# Minibinder replacements against SecB

The target was preprotein translocase subunit SecB from Gammaproteobacteria.

Target sequence: MADNFKLHPIQLLGIQVKELFIRVNGLYETQKSDEGRFQIGIGHSDFDINDSTIDIGLFVRIGQPEIIEEKDITTKFDLKIHLLAKFTVDQERFPMDKLEHWAEHNAPLILYPYIREHVHALTIRAGIAPILLPLMEIPTISVKGNRGEIGDRGK

Starting binder sequence: QEEEEEEEEEEDNEFLIFRMRFKHGGWYYTIILAYPIPPGGNGNLTEEELEEIKKEMYSLRREMIEMFSEEEEEEEEEEEEEEQ

In silico complex, binder last:
């Protein structure tokens, strides 16, 4: 009985909110933004063997928060959120050759509820219609190890 | 015909999903942009629309790199230990 009650070998040590941003650009009828458009960035670090930790980053953007000039703003609101999470990994209990897969597929699912709650809370606080991010069908990521698009991207 | 122009209830826009993957500074990234397709649309985009999306994706990539890689840049020296 007690042996089936062990903690998972990967634990969320903490979440750092790096940025919470919302800007309301006018009353709801000025221009219809693509309030359905959103962007998500997900990243993970290499495993830190000395600390037995891995970092996961999650970034969400709605609207065009980068646009500063008022005459160019066409959205009802703009929002961005940046979270950085640190997980500990028990190297003796977790198959370490599966860690990258976990970071790409499981960690985002663990962190999504936090992002969804932040978006919901920010929209409520800003006095606009509350938004709950949709569940997304994120395609399975078939990765070739650590290869990004390096070539002509210039880094 | 009743015109329920303010009803996004039936909603659920279909989305075009644009994805980019890259690695920089010891981090592995996936960027997703979900671009809604208007009701009744077929998802075809003009060349100008595609170009704007591409610019947006690269802007997002740059922002992600600045947010995350700055904190993990020292890892470079140990990547060679991978012995593959």

All structures and binding effects described here were computed, and none was measured.

## The first strand and the end of the second helix

In step 1, R21->M/E72->H was predicted to weaken binding and was discarded. The binder's R21, in its first strand, had grazed target T140 and E149, while loop residue E72 had no stable partner. The variant could not be placed reliably on the target, leaving the cause unresolved.

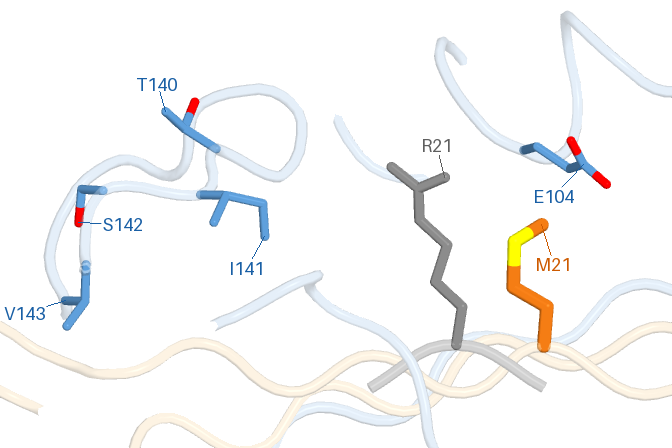
R21->M near target E104, T140 and I141, with the old side chain in gray, the new one in orange and target residues in blue. In every panel, a dashed line is a polar contact in that particular model; the text follows the consensus of the predictions, so the two can differ.

In step 2, F68->Q raised predicted affinity, and the variant became the parent sequence. F68, in the second helix, had rested against target G57, H82 and L84, whereas glutamine made no lasting contact. The binder shifted: its F18 met target G148, its Y29 met G43, and its R19 formed a backbone hydrogen bond with I150. Binder G26, E56 and L60 lost contacts. Removing the ring may have allowed a better overall fit.

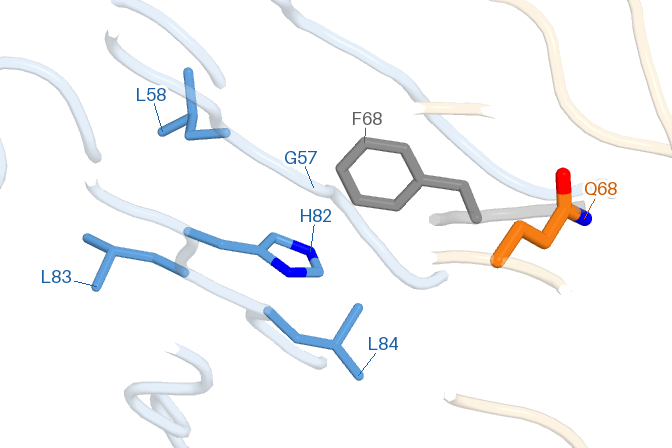
F68->Q beside target G57, H82 and L84.

## The binder's strands and their neighbors

Step 3, F15->Y/Y29->F, was predicted to be advantageous and was carried forward. Both positions stayed aromatic and kept their partners, target F38 for residue 15 and G43 for residue 29. Binder R19 lost its backbone bond to target I150. These contacts did not explain the gain or assign it to either replacement.

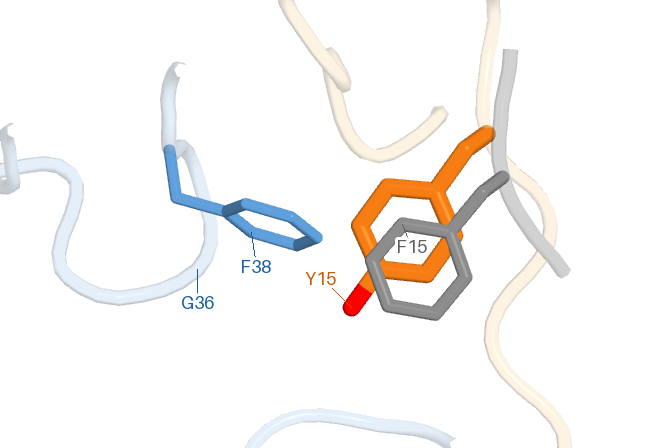
F15->Y beside target G36 and F38.

With E14->Q/L33->T in step 4, predicted affinity fell, so the parent sequence was retained. Loop position 14 had no consistent partner in either form. In the second strand, T33 preserved leucine's contact with target Q39 and added a hydrogen bond to it. However, the binder moved and its I17 lost target I141, which may have outweighed the new bond.

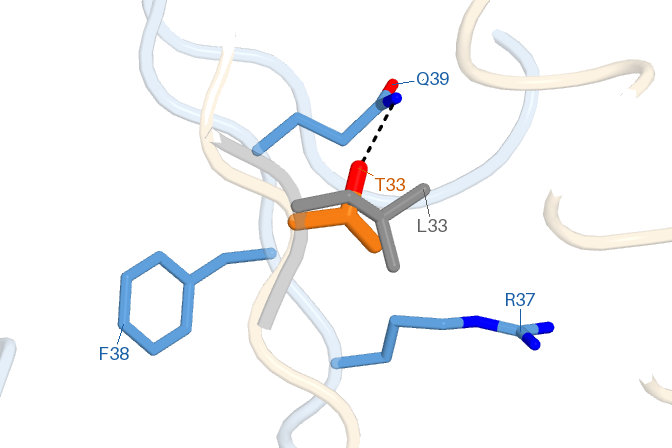
L33->T near target R37, F38 and Q39.

Step 5, Y35->F/P36->K, was predicted to be severely damaging and was dropped. Both original residues had lain against target R37, and P36 also against G36. No reliable binding arrangement emerged for the variant. Lysine might have been repelled by the arginine, but the loss of proline's rigidity or tyrosine's hydroxyl could also have mattered.

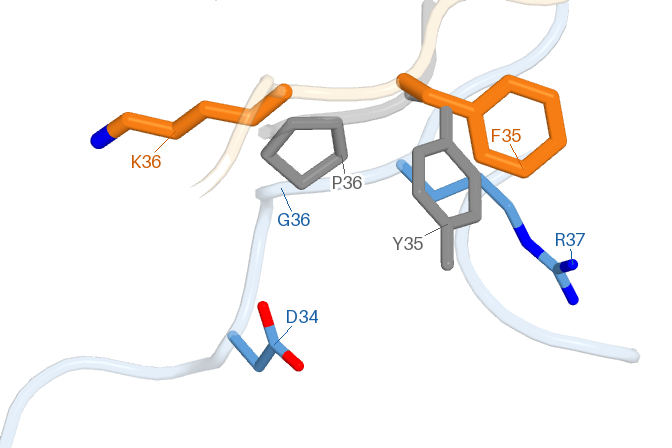
Y35->F/P36->K near target D34, G36 and R37.

## The second strand and the adjoining helix

The step 6 variant, F29->I/S59->R, was predicted to bind far more weakly and was rejected. Isoleucine only brushed target I42 and G43, where phenylalanine had fitted against G43. In the helix, S59 had hydrogen-bonded to target R61. Arginine instead brought a positive charge close to R61, although it formed a salt bridge with target E66. The binder shifted, and its E56 lost the salt bridge to target R37.

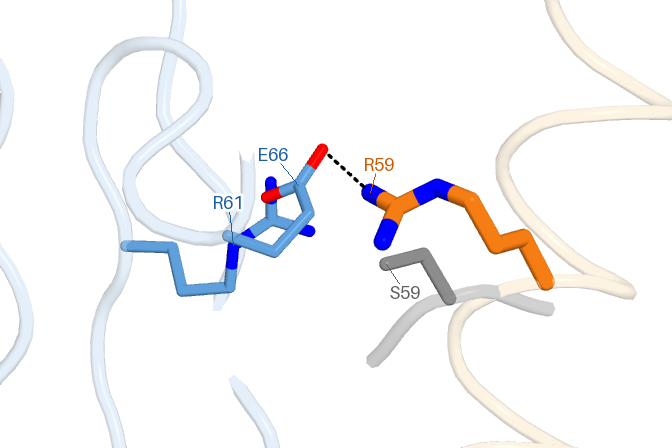
S59->R near target R61 and E66.

Predicted affinity also fell sharply in step 7, with I32->L/S59->R, which was not kept. L32 maintained the backbone hydrogen bond to target I40. R59 again paired with target E66 at the expense of serine's bond to R61, and the binder moved. The shared arginine was a plausible cause of both declines, but it was never tested alone.

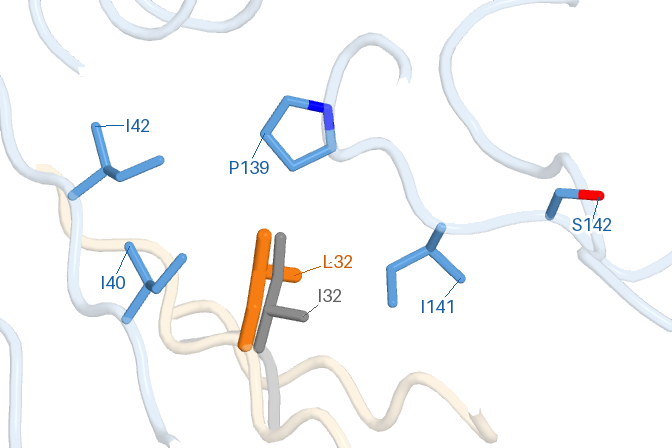
I32->L near target I40, I42 and P139.

Step 8, Y28->N/E63->G, was predicted to be damaging and left the parent sequence in place. N28 preserved the backbone bond and contact with target H44, but lacked tyrosine's hydrogen bond to D46. Glycine removed E63's salt bridges to target R61 and K80, along with its unfavorable proximity to E19. The lost polar interactions, or glycine's tendency to destabilize helices, could have accounted for the decline.

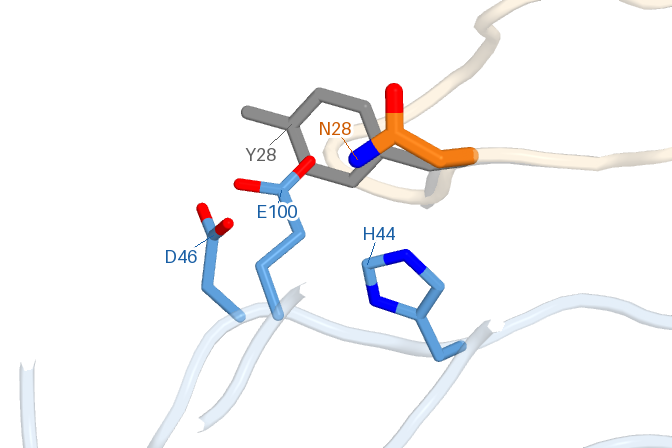
Y28->N near target H44 and D46.

## Contacts around target F38, Q39 and I141

In step 9, Y15->M was predicted to weaken binding greatly and was discarded. Tyrosine had leaned on target F38, but methionine found no persistent partner. The binder shifted, gaining a salt bridge from its E71 to target K18 and losing E56's backbone hydrogen bond with Q39. Since phenylalanine and tyrosine both engaged F38, an aromatic ring appeared to suit this position.

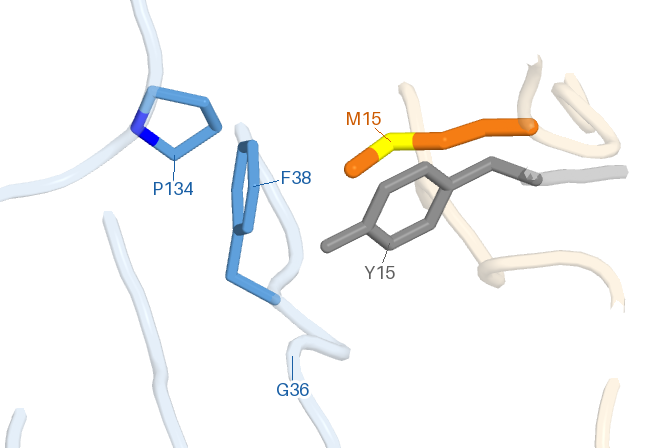
Y15->M near target G36, F38 and P134.

Step 10, I31->L, produced a large fall in predicted affinity and was rejected. Both side chains made only glancing contact around target I40 and G41. Binder S59 lost its bond to target R61, and E56 changed how it hydrogen-bonded to Q39. The direct contacts explained little, although isoleucine's branching near the backbone may have supported the second strand better.

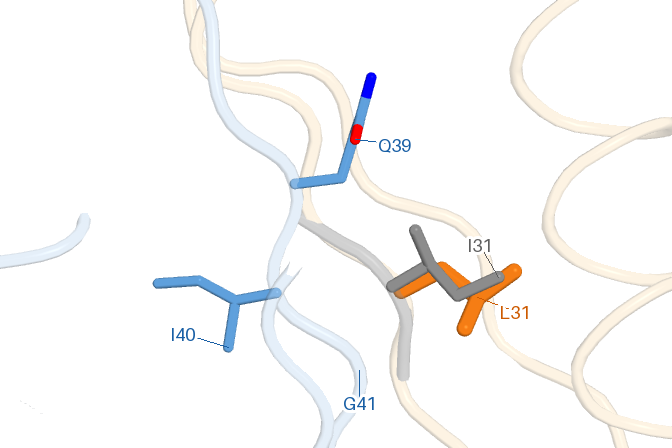
I31->L beside target Q39, I40 and G41.

The E14->L/E56->K variant of step 11 was predicted to bind much more weakly and was set aside. Position 14 again had no stable partner. E56 had made a salt bridge with target R37 and a backbone hydrogen bond with Q39, whereas lysine only skimmed Q39. The binder moved, and its S59 lost the bond to target R61. Charge reversal beside R37 was the likelier cause, though it was not isolated.

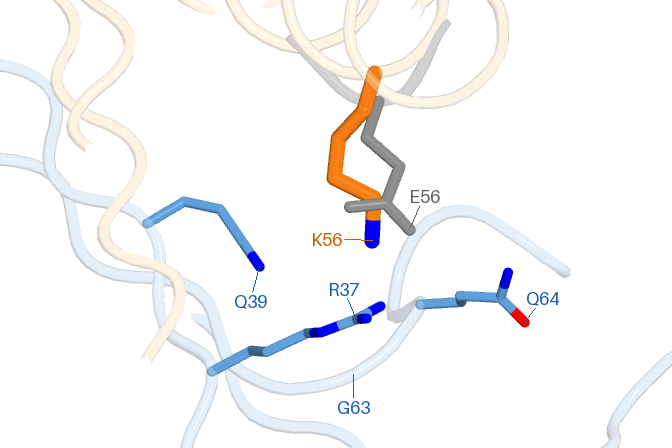
E56->K near target R37 and Q39.

In step 12, I17->V lowered predicted affinity and was not adopted. Valine still contacted target I141 from the first strand, but the binder shifted. With one carbon fewer, it may have filled this hydrophobic contact less completely.

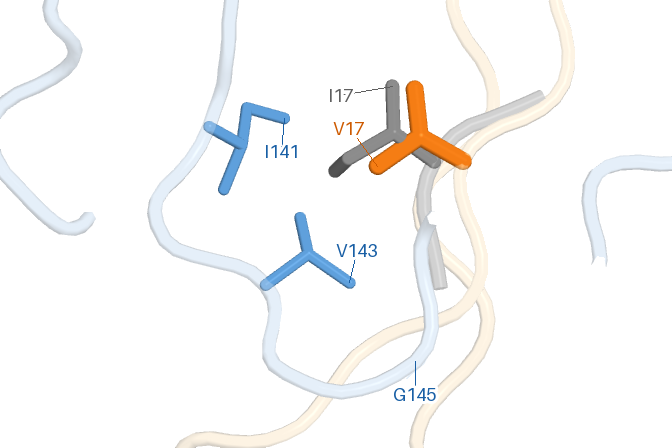
I17->V near target I141 and V143.

## The helix face and the edge strand of the target

Step 13, L60->F, was predicted to be advantageous and supplied the new parent sequence. Leucine had contacted target Q39 and R61. Phenylalanine kept these and extended to I40, G41, F59 and V60, while binder F29 also reached target F59. The broad ring probably covered the target's sheet more fully, using the space left by G41's lack of a side chain.

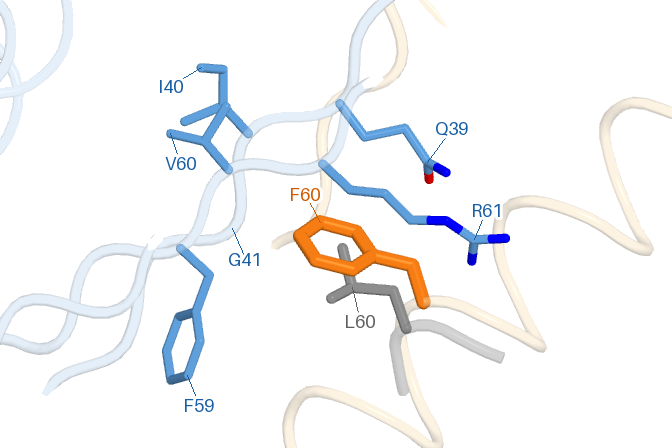
L60->F against target Q39, I40, G41, F59, V60 and R61.

In step 14, N13->P/M67->A was predicted to be tolerated, but offered no clear gain and was not kept. Loop position 13 had no regular partner before or after. Alanine gave up most of methionine's contact with target F59 and H82, while binder E52 gained a salt bridge to target R37. Either the methionine contributed little or other changes offset its loss.

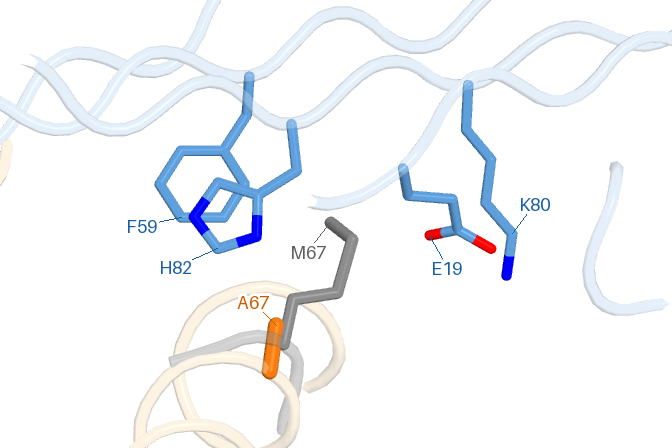
M67->A near target F59 and H82.

Step 15, A34->F, left predicted affinity about the same, and the parent sequence stood. Phenylalanine retained the backbone bond and contact with target F38 and also reached I40 and M136. The binder shifted, perhaps offsetting the benefit of the added hydrophobic contact.

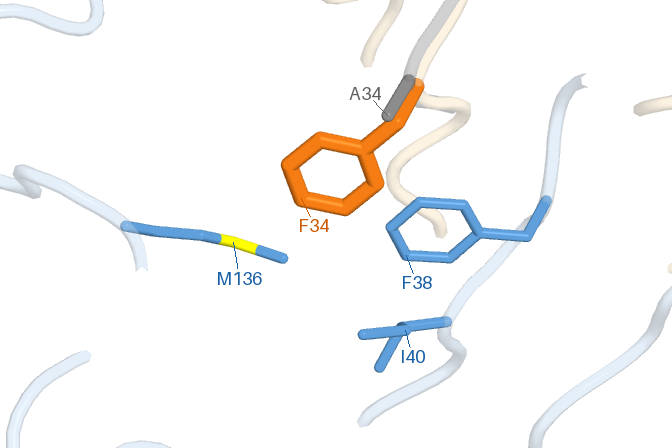
A34->F against target F38, I40 and M136.

Step 16, Y28->T/A34->F, was likewise predicted to be tolerated and was not carried forward. T28 kept the backbone bond and contact with target H44, and F34 again reached F38, I40 and M136. The binder moved, and its E56 lay less closely against target R37. The similarity to step 15 suggested that position 28 did not require a ring in this background.

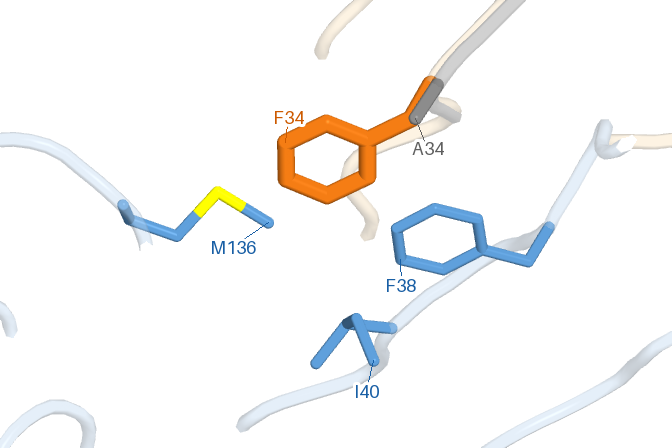
A34->F, here accompanied by Y28->T, near target F38, I40 and M136.

## The resulting interface

The best design was the step 13 variant, carrying F15->Y/Y29->F/L60->F/F68->Q. It was predicted to bind far more tightly than the starting binder, with a confidently modelled interface.

Final binder sequence: QEEEEEEEEEEDNEYLIFRMRFKHGGWYFTIILAYPIPPGGNGNLTEEELEEIKKEMYSFRREMIEMQSEEEEEEEEEEEEEEQ

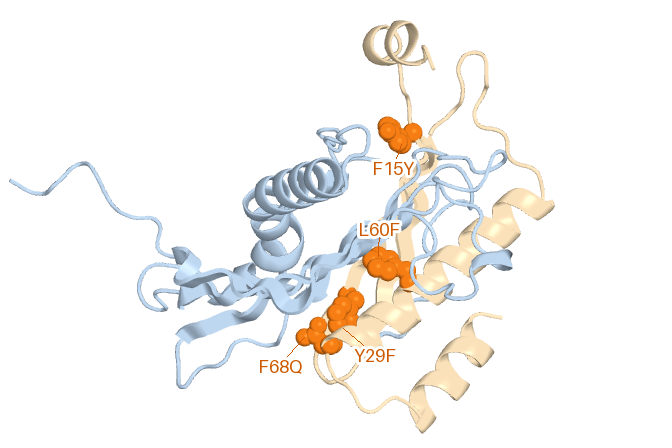
The whole final complex, with the target in pale blue, the binder in pale orange and side chains that differ from the start as orange spheres.

The predictions favored a binder that extended the target's sheet, with binder residues 28, 30, 32 and 34 forming backbone hydrogen bonds to target H44, I42, I40 and F38. Binder W27 covered a patch including target G43, I56 and L84, though it was never varied. Aromatic rings suited binder position 15 against target F38, position 29 against G43 and F59, and position 60 over G41 and its neighbors. Isoleucine was preferred to valine at 17 and to leucine at 31, and glutamine to phenylalanine at 68.

Among polar contacts, the predictions favored keeping binder E56 opposite target R37, S59 beside R61 and R21 paired with E104, although these were replaced only in combinations. They argued against methionine at binder position 15 and, less certainly, against positive charges at 36, 56 or 59, near the target's arginines. Extra bulk at position 34 brought no predicted benefit.